# Side-chain swaps in a minibinder against a bacterial DUF4365 protein

The target was a bacterial DUF4365 domain-containing protein.

Target sequence: MNNNWSKLSHLQLGKYGEYFAKMEFTKAGFDVYTSEVDDKGIDFVIRKNDSEHYDVQVKSVRNYNYVFMRKEVFHLKENMLLALIIFEEDALPTLCLVPSLEWSIMEHKFFCDNDYKNKKSKPEWGLKLNKNNAKEFKGIYEFNKQIKTFN

Starting binder sequence: MVFDVKKVVELVLDGKYEEALEILFDAAEKLGIEDPDPEIATELFSIIEENPDDYQEIYDAYIEAIKQ

Structure prediction before any mutation:
């Protein structure tokens, strides 16, 4: 009922997004494991049946914006996932699931590689989410569509 | 000004975040800040989306944030 996301601080919204993602994975039949040791960048681990474990990093965004993950903690591999929660005022959150290997594609409308060559800024994997591409992005990466590939 | 605010606003509204980040990080480097928190830039992008015409407010918001 209360979907007034603008009342939450950035930290509170991020915490809510983490809980929301864990609940949605649980509802989809995954086991959800939280590390007692925070190794930065991994918010939780999931497994379903006898499948391999998947590392999940959670990111929350208000409406549509640039989202980033530091390369030192978000590695491109088959068992690394981004769980993105999109918060729109007065709406239920939208959960998207993006395999990290999506960033291995050269020149993409959603994904970018910010190495910051010739700068001291730390490299990151970027997600370019805006109002013009959001409908297409959600249609591809919607959580229930994406988890079908997990058996 | 250490960066072209109008250009950053245009880039952000066109979804060209990489180019906007390059301008903003170059500006931070000019001010002696080597590894600015990219979250400062994403907060600026939200400010731009909400009120793209107030260039002075946008400029001041970034400069104040990166100096913290």

All structures were predicted, and every binding outcome was computed from their interfaces rather than measured.

## 1. Asp26 to Gln, Glu39 to Leu, Thr42 to Tyr

In the starting binder, the first baseline, Asp26 formed a salt bridge with target Lys119, Glu39 lay against target Phe68, and Thr42 touched target Tyr66 while its backbone hydrogen-bonded to target Asn65. The candidate behaved in prediction as a severely compromised binder. It had no reliable placement. Lost charge pairing or crowding by the new tyrosine may have contributed.

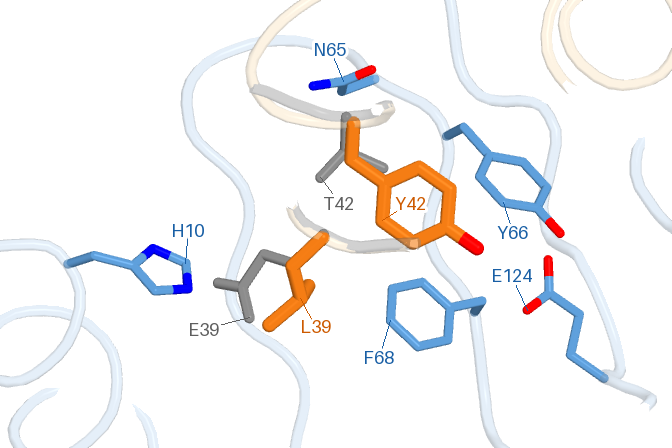
Thr42 to Tyr and Glu39 to Leu on the baseline pose near target Asn65, Tyr66 and Phe68, with old side chains gray, new ones orange and target residues blue. The close-ups each come from a single predicted structure, whose polar contacts are dashed; the text goes by what most predictions agree on, which may be fewer bonds.

## 2. Glu18 to Val, Leu21 to Ile

Binder Glu18 touched target Cys112 and paired with target Lys128, while binder Leu21 rested on target Tyr66. The swaps amounted to a predicted upgrade to binding and entered the baseline. Val18 only grazed the target, but Ile21 reached both Tyr66 and Tyr116 on it. Binder Glu29 gained a salt bridge to target Lys119, although Asp35 and Pro38 each gave up some contact. Better nonpolar packing plausibly outweighed the losses, but neither swap was tested alone.

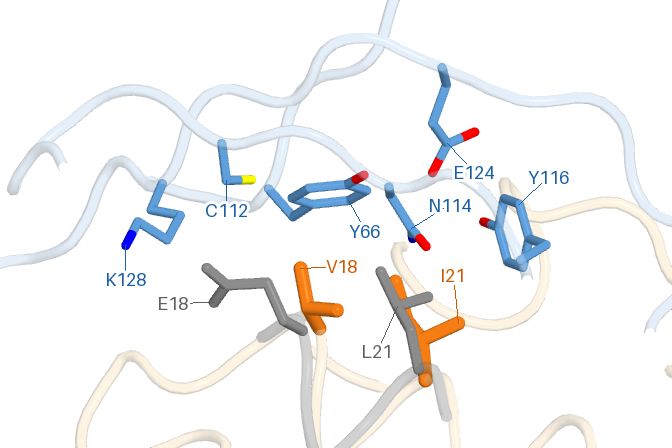
Leu21 to Ile and Glu18 to Val beside target Tyr66, Cys112, Tyr116 and Lys128.

## 3. Glu29 to Lys

Binder Glu29 held the newly formed salt bridge with target Lys119. With lysine there, predicted association was strongly disfavored relative to the baseline. Lys29 found no lasting partner, and binder Glu39 lost contact with target Phe68. The charge reversal probably turned attraction into repulsion.

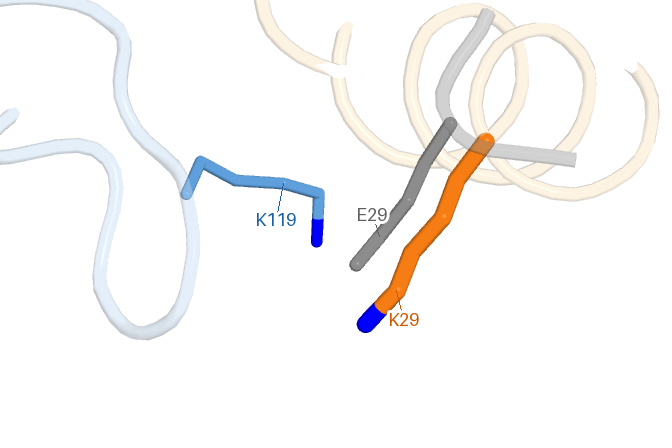
Glu29 to Lys beside target Lys119.

## 4. Ile21 to Met, Glu39 to Lys, Ser46 to His

Binder Ile21 touched target Tyr66 and Tyr116, binder Glu39 met target Phe68, and binder Ser46 hydrogen-bonded to target Asn65. Compared with the baseline, the candidate showed a large loss of predicted affinity. No dependable complex emerged, so contacts could not reveal which swap mattered.

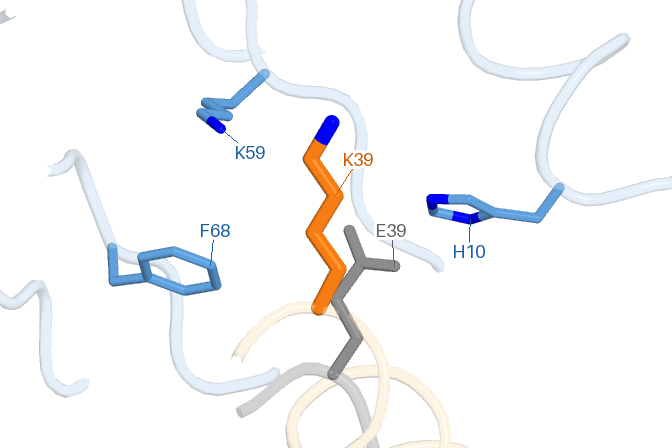
Glu39 to Lys near target His10, Lys59 and Phe68.

## 5. Glu22 to Asp, Phe25 to Gly, Glu39 to Asp

Binder Phe25 lay against target Tyr116, Lys119 and Ser121, while binder Glu22 brushed that lysine and binder Glu39 touched target Phe68. These swaps within the binding region strongly disfavored modelled binding. The binder shifted: its Asp22 and Asp39 paired with target Lys119 and Lys59, respectively, but Gly25 made no steady contact and Tyr17 lost its hold on target Asn65, Lys128 and Leu129. The new salt bridges apparently could not compensate, and glycine may also have loosened the helix.

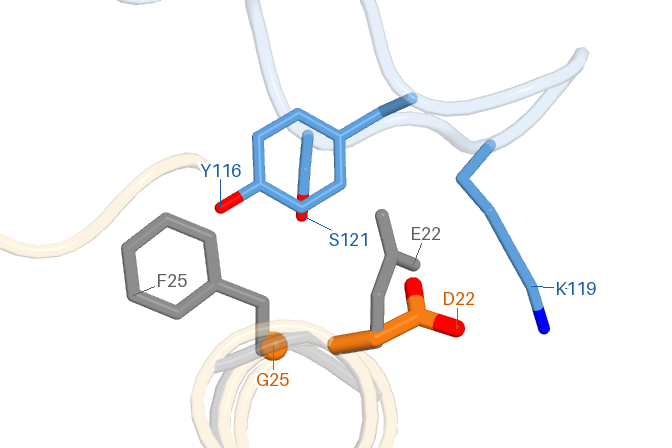
Phe25 to Gly and Glu22 to Asp near target Tyr116, Lys119 and Ser121, with the old binder laid onto the new pose.

## 6. Asp35 to Tyr, Phe45 to Gln

Asp35, in a binder loop, skimmed target Lys120, Ser121 and Lys122; Phe45, in the binder's third helix, rested on target Tyr66. This candidate was predicted to behave as a much poorer binder than the baseline. Its position on the target was uncertain, leaving the cause unexplained.

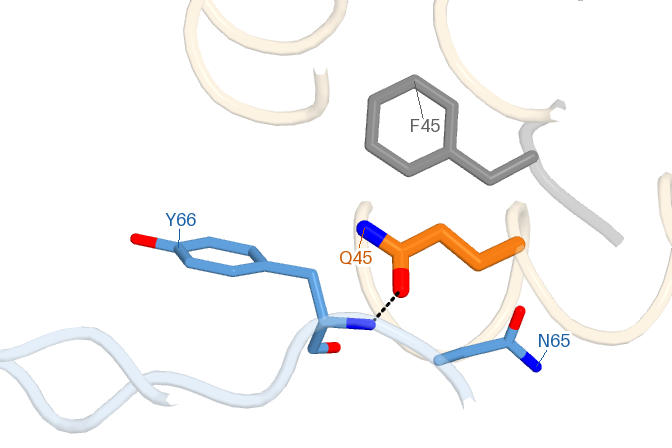
Phe45 to Gln beside target Asn65 and Tyr66.

## 7. Glu34 to Ser, Asp35 to Leu, Thr42 to Ser

Binder Glu34 formed a salt bridge with target Lys120, binder Asp35 grazed the same loop, and binder Thr42 met target Asn65 and Tyr66. The set counted as a steep downgrade to computed binding. No trustworthy arrangement was found. Removing negative charge beside a lysine-rich loop may have hurt, as may losing threonine's methyl group.

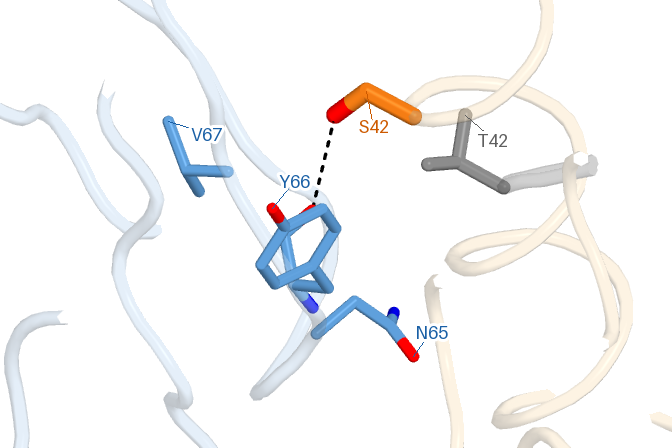
Thr42 to Ser beside target Asn65, Tyr66 and Val67.

## 8. Thr42 to Val

Thr42, in the binder's third helix, touched target Tyr66 and bonded through its backbone to target Asn65. For the binder carrying valine, predicted association was favored over the baseline, which it replaced. Val42 kept those contacts and added packing against target Asn65 and Phe68. Valine resembles threonine in shape but has a methyl in place of the hydroxyl, which probably suited this aromatic surface better.

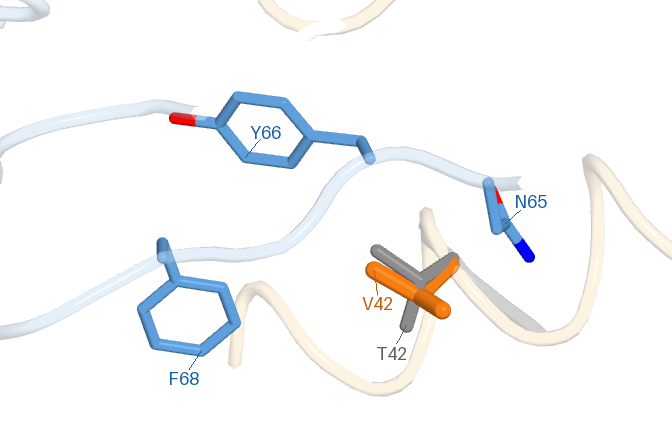
Thr42 to Val beside target Asn65, Tyr66 and Phe68.

## 9. Glu22 to Gln, Phe45 to Asn, Glu49 to Asn

On the binder, Glu22 brushed target Lys119, Phe45 lay on target Tyr66, and Glu49 paired with target Lys131. Relative to the baseline, the candidate showed a gain in predicted affinity, and all three swaps were carried forward. Asn45 hydrogen-bonded to target Asn65, while Gln22 and Asn49 made only glancing contact with target Lys119 and Tyr64, respectively. The new bond may have helped offset the lost packing and salt bridge, but no swap could be credited alone.

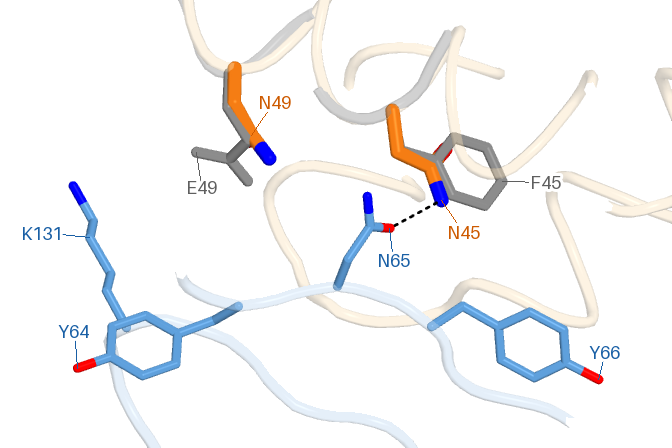
Phe45 to Asn and Glu49 to Asn near target Tyr64, Asn65, Tyr66 and Lys131.

## 10. Tyr17 to Ile, Asp35 to Arg, Val42 to Lys

Binder Tyr17 nestled among target Asn65, Tyr66, Lys128 and Leu129, hydrogen-bonding to the leucine's backbone. Binder Asp35 now bonded to target Ser121, and binder Val42 covered target Tyr66 and Phe68. Together, the swaps heavily disfavored predicted binding. The model could not place the candidate with confidence. Isoleucine lacks tyrosine's hydroxyl, and added positive charge was probably unwelcome on this lysine-rich face.

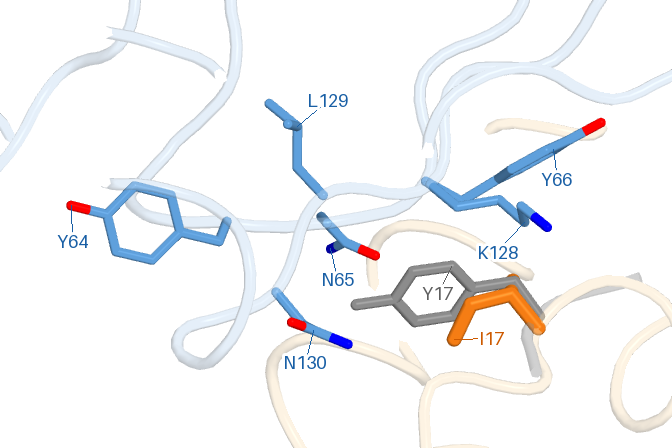
Tyr17 to Ile on the baseline pose, near target Asn65, Tyr66, Lys128 and Leu129.

## 11. Gly15 to Asp, Tyr17 to Trp

Gly15, in a binder loop, lightly touched target Lys128 and Asn130, near the bond between binder Tyr17 and target Leu129. In the model, this candidate behaved as a far weaker binder than the baseline. No well-defined complex resulted. Either larger side chain could have disturbed the fit in this corner.

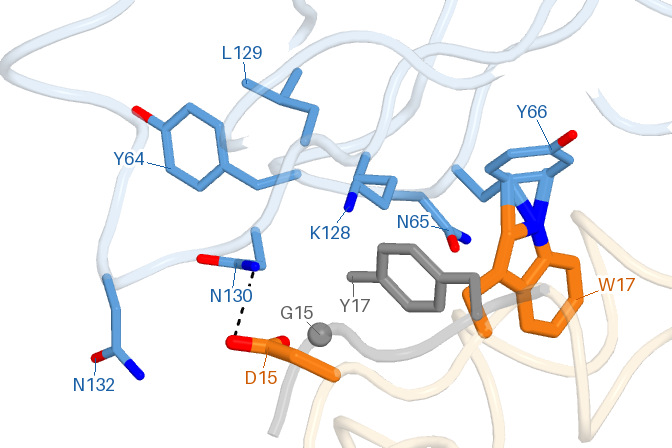
Tyr17 to Trp and Gly15 to Asp near target Tyr66, Lys128, Leu129 and Asn130.

## 12. Ile21 to Leu, Asp35 to Met, Val42 to Ala

Between them, binder Ile21 and Val42 covered target Tyr66, Phe68 and Tyr116, while binder Asp35 bonded to target Ser121. The combination represented a major downgrade to expected binding. Its contacts could not be assigned reliably. Leucine partly undid candidate 2, alanine offered less packing surface and methionine removed a polar partner; any of these might have contributed.

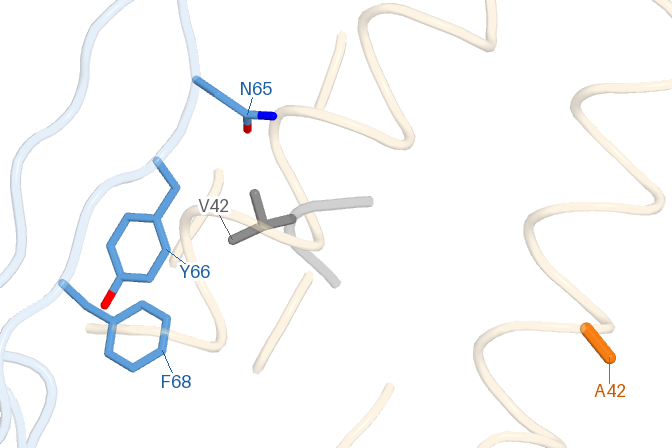
Val42 to Ala on the baseline pose, beside target Asn65, Tyr66 and Phe68.

## 13. Gly15 to Asp

Binder Gly15, which only skimmed target Lys128 and Asn130, was now swapped alone. Computed association was strongly disfavored relative to the baseline. Asp15 touched target Asn130, paired with target Lys131 and hydrogen-bonded to target Asn132. However, binder Tyr17 lost its packing on target Lys128 and Leu129, along with its backbone hydrogen bond to the latter. The tyrosine's original seating seemed to matter more than the added contacts, although the loop may also have needed glycine's flexibility.

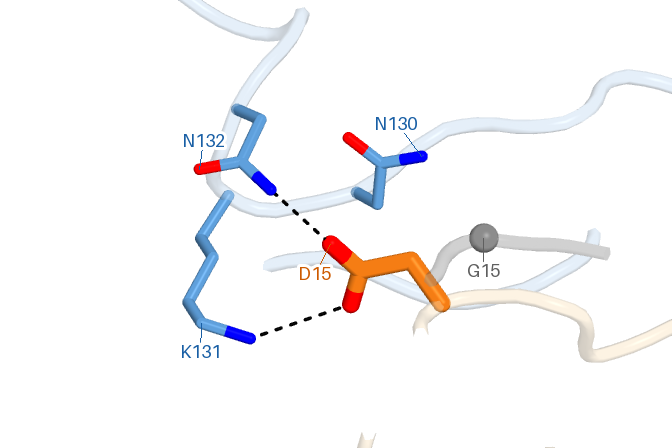
Gly15 to Asp beside target Asn130, Lys131 and Asn132.

## 14. Tyr17 to Trp, Val18 to Tyr

In the binder's second helix, Tyr17 bonded to target Leu129 and Val18 now rested on target Cys112 and Asn114. Against the baseline, the candidate showed a sharp loss of modelled affinity. It lacked a convincing binding position, perhaps because the enlarged neighbors crowded the target's strands.

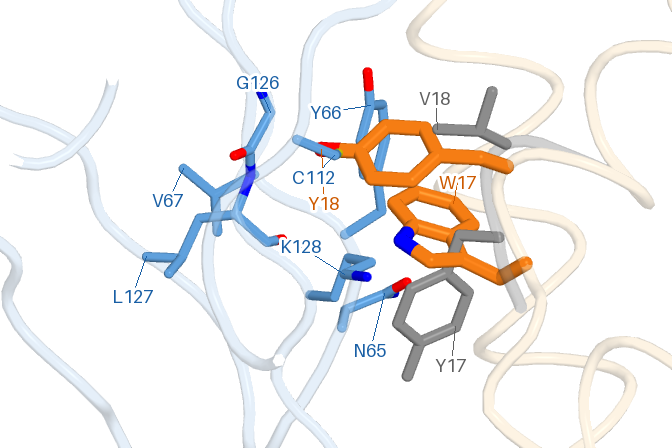
Tyr17 to Trp and Val18 to Tyr on the baseline pose, near target Asn65, Tyr66, Cys112 and Lys128.

## 15. Asp26 to Gln, Val42 to Met

Binder Asp26 paired with target Lys119, and binder Val42 sat against target Tyr66 and Phe68. These interface swaps were predicted to disfavor binding greatly. The geometry of the complex was unresolved. As in candidate 1, a lost charge coincided with a larger residue at binder position 42, so their effects could not be separated.

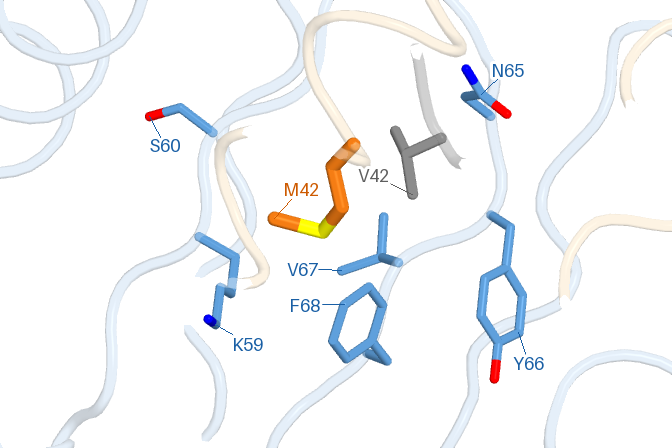
Val42 to Met near target Lys59, Asn65, Tyr66 and Phe68.

## 16. Tyr17 to Lys, Val42 to Ser

Binder Tyr17 and Val42 both contacted target Asn65 and Tyr66. The candidate behaved computationally as a badly compromised binder relative to the baseline. No credible placement emerged. Trading an aromatic ring and a nonpolar branch for charged and polar groups probably weakened packing around target Tyr66.

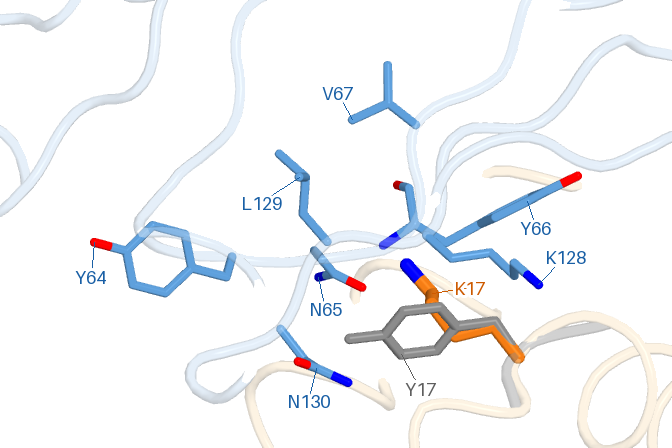
Tyr17 to Lys on the baseline pose, near target Asn65, Tyr66, Lys128 and Leu129.

## What the predictions favored

Candidate 9 was the best design, with predicted binding far better than at the start. It carried Glu18 to Val, Leu21 to Ile, Glu22 to Gln, Thr42 to Val, Phe45 to Asn and Glu49 to Asn.

Final binder sequence: MVFDVKKVVELVLDGKYVEAIQILFDAAEKLGIEDPDPEIAVELNSIINENPDDYQEIYDAYIEAIKQ

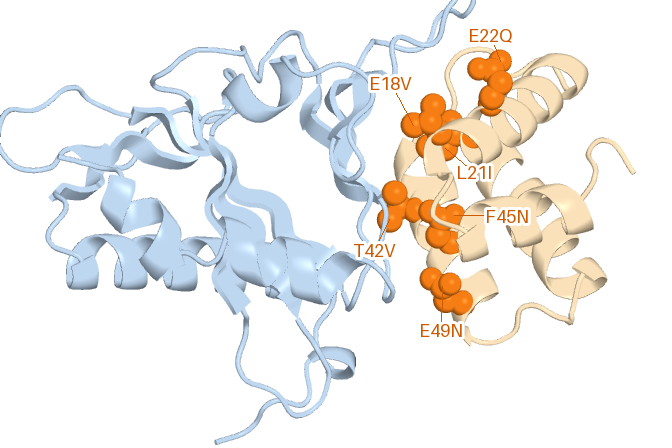
The final complex, with the target pale blue, the binder pale orange and side chains that differ from the start as orange spheres.

The predictions favored nonpolar cover for target Tyr66, Phe68 and Tyr116, supplied by binder Ile21, Phe25, Pro38 and Val42, with a compact Val18 alongside. The clearest evidence concerned binder position 42, where valine alone improved on threonine. Larger and smaller residues there appeared only in poorer candidates, always with other swaps. The same held for replacements of binder Tyr17, which combined aromatic packing with a hydrogen bond to the backbone of target Leu129.

Around this core, the favored binder presented acidic Asp26 and Glu29 to target Lys119, Glu34 and Asp35 to target Lys120 and Ser121, and small polar Asn45 and Ser46 to target Asn65. The predictions argued directly against lysine at binder position 29 and aspartate in place of binder Gly15. Less directly, they argued against removing the ring of binder Phe25, or gaining peripheral salt bridges at the price of unseating binder Tyr17.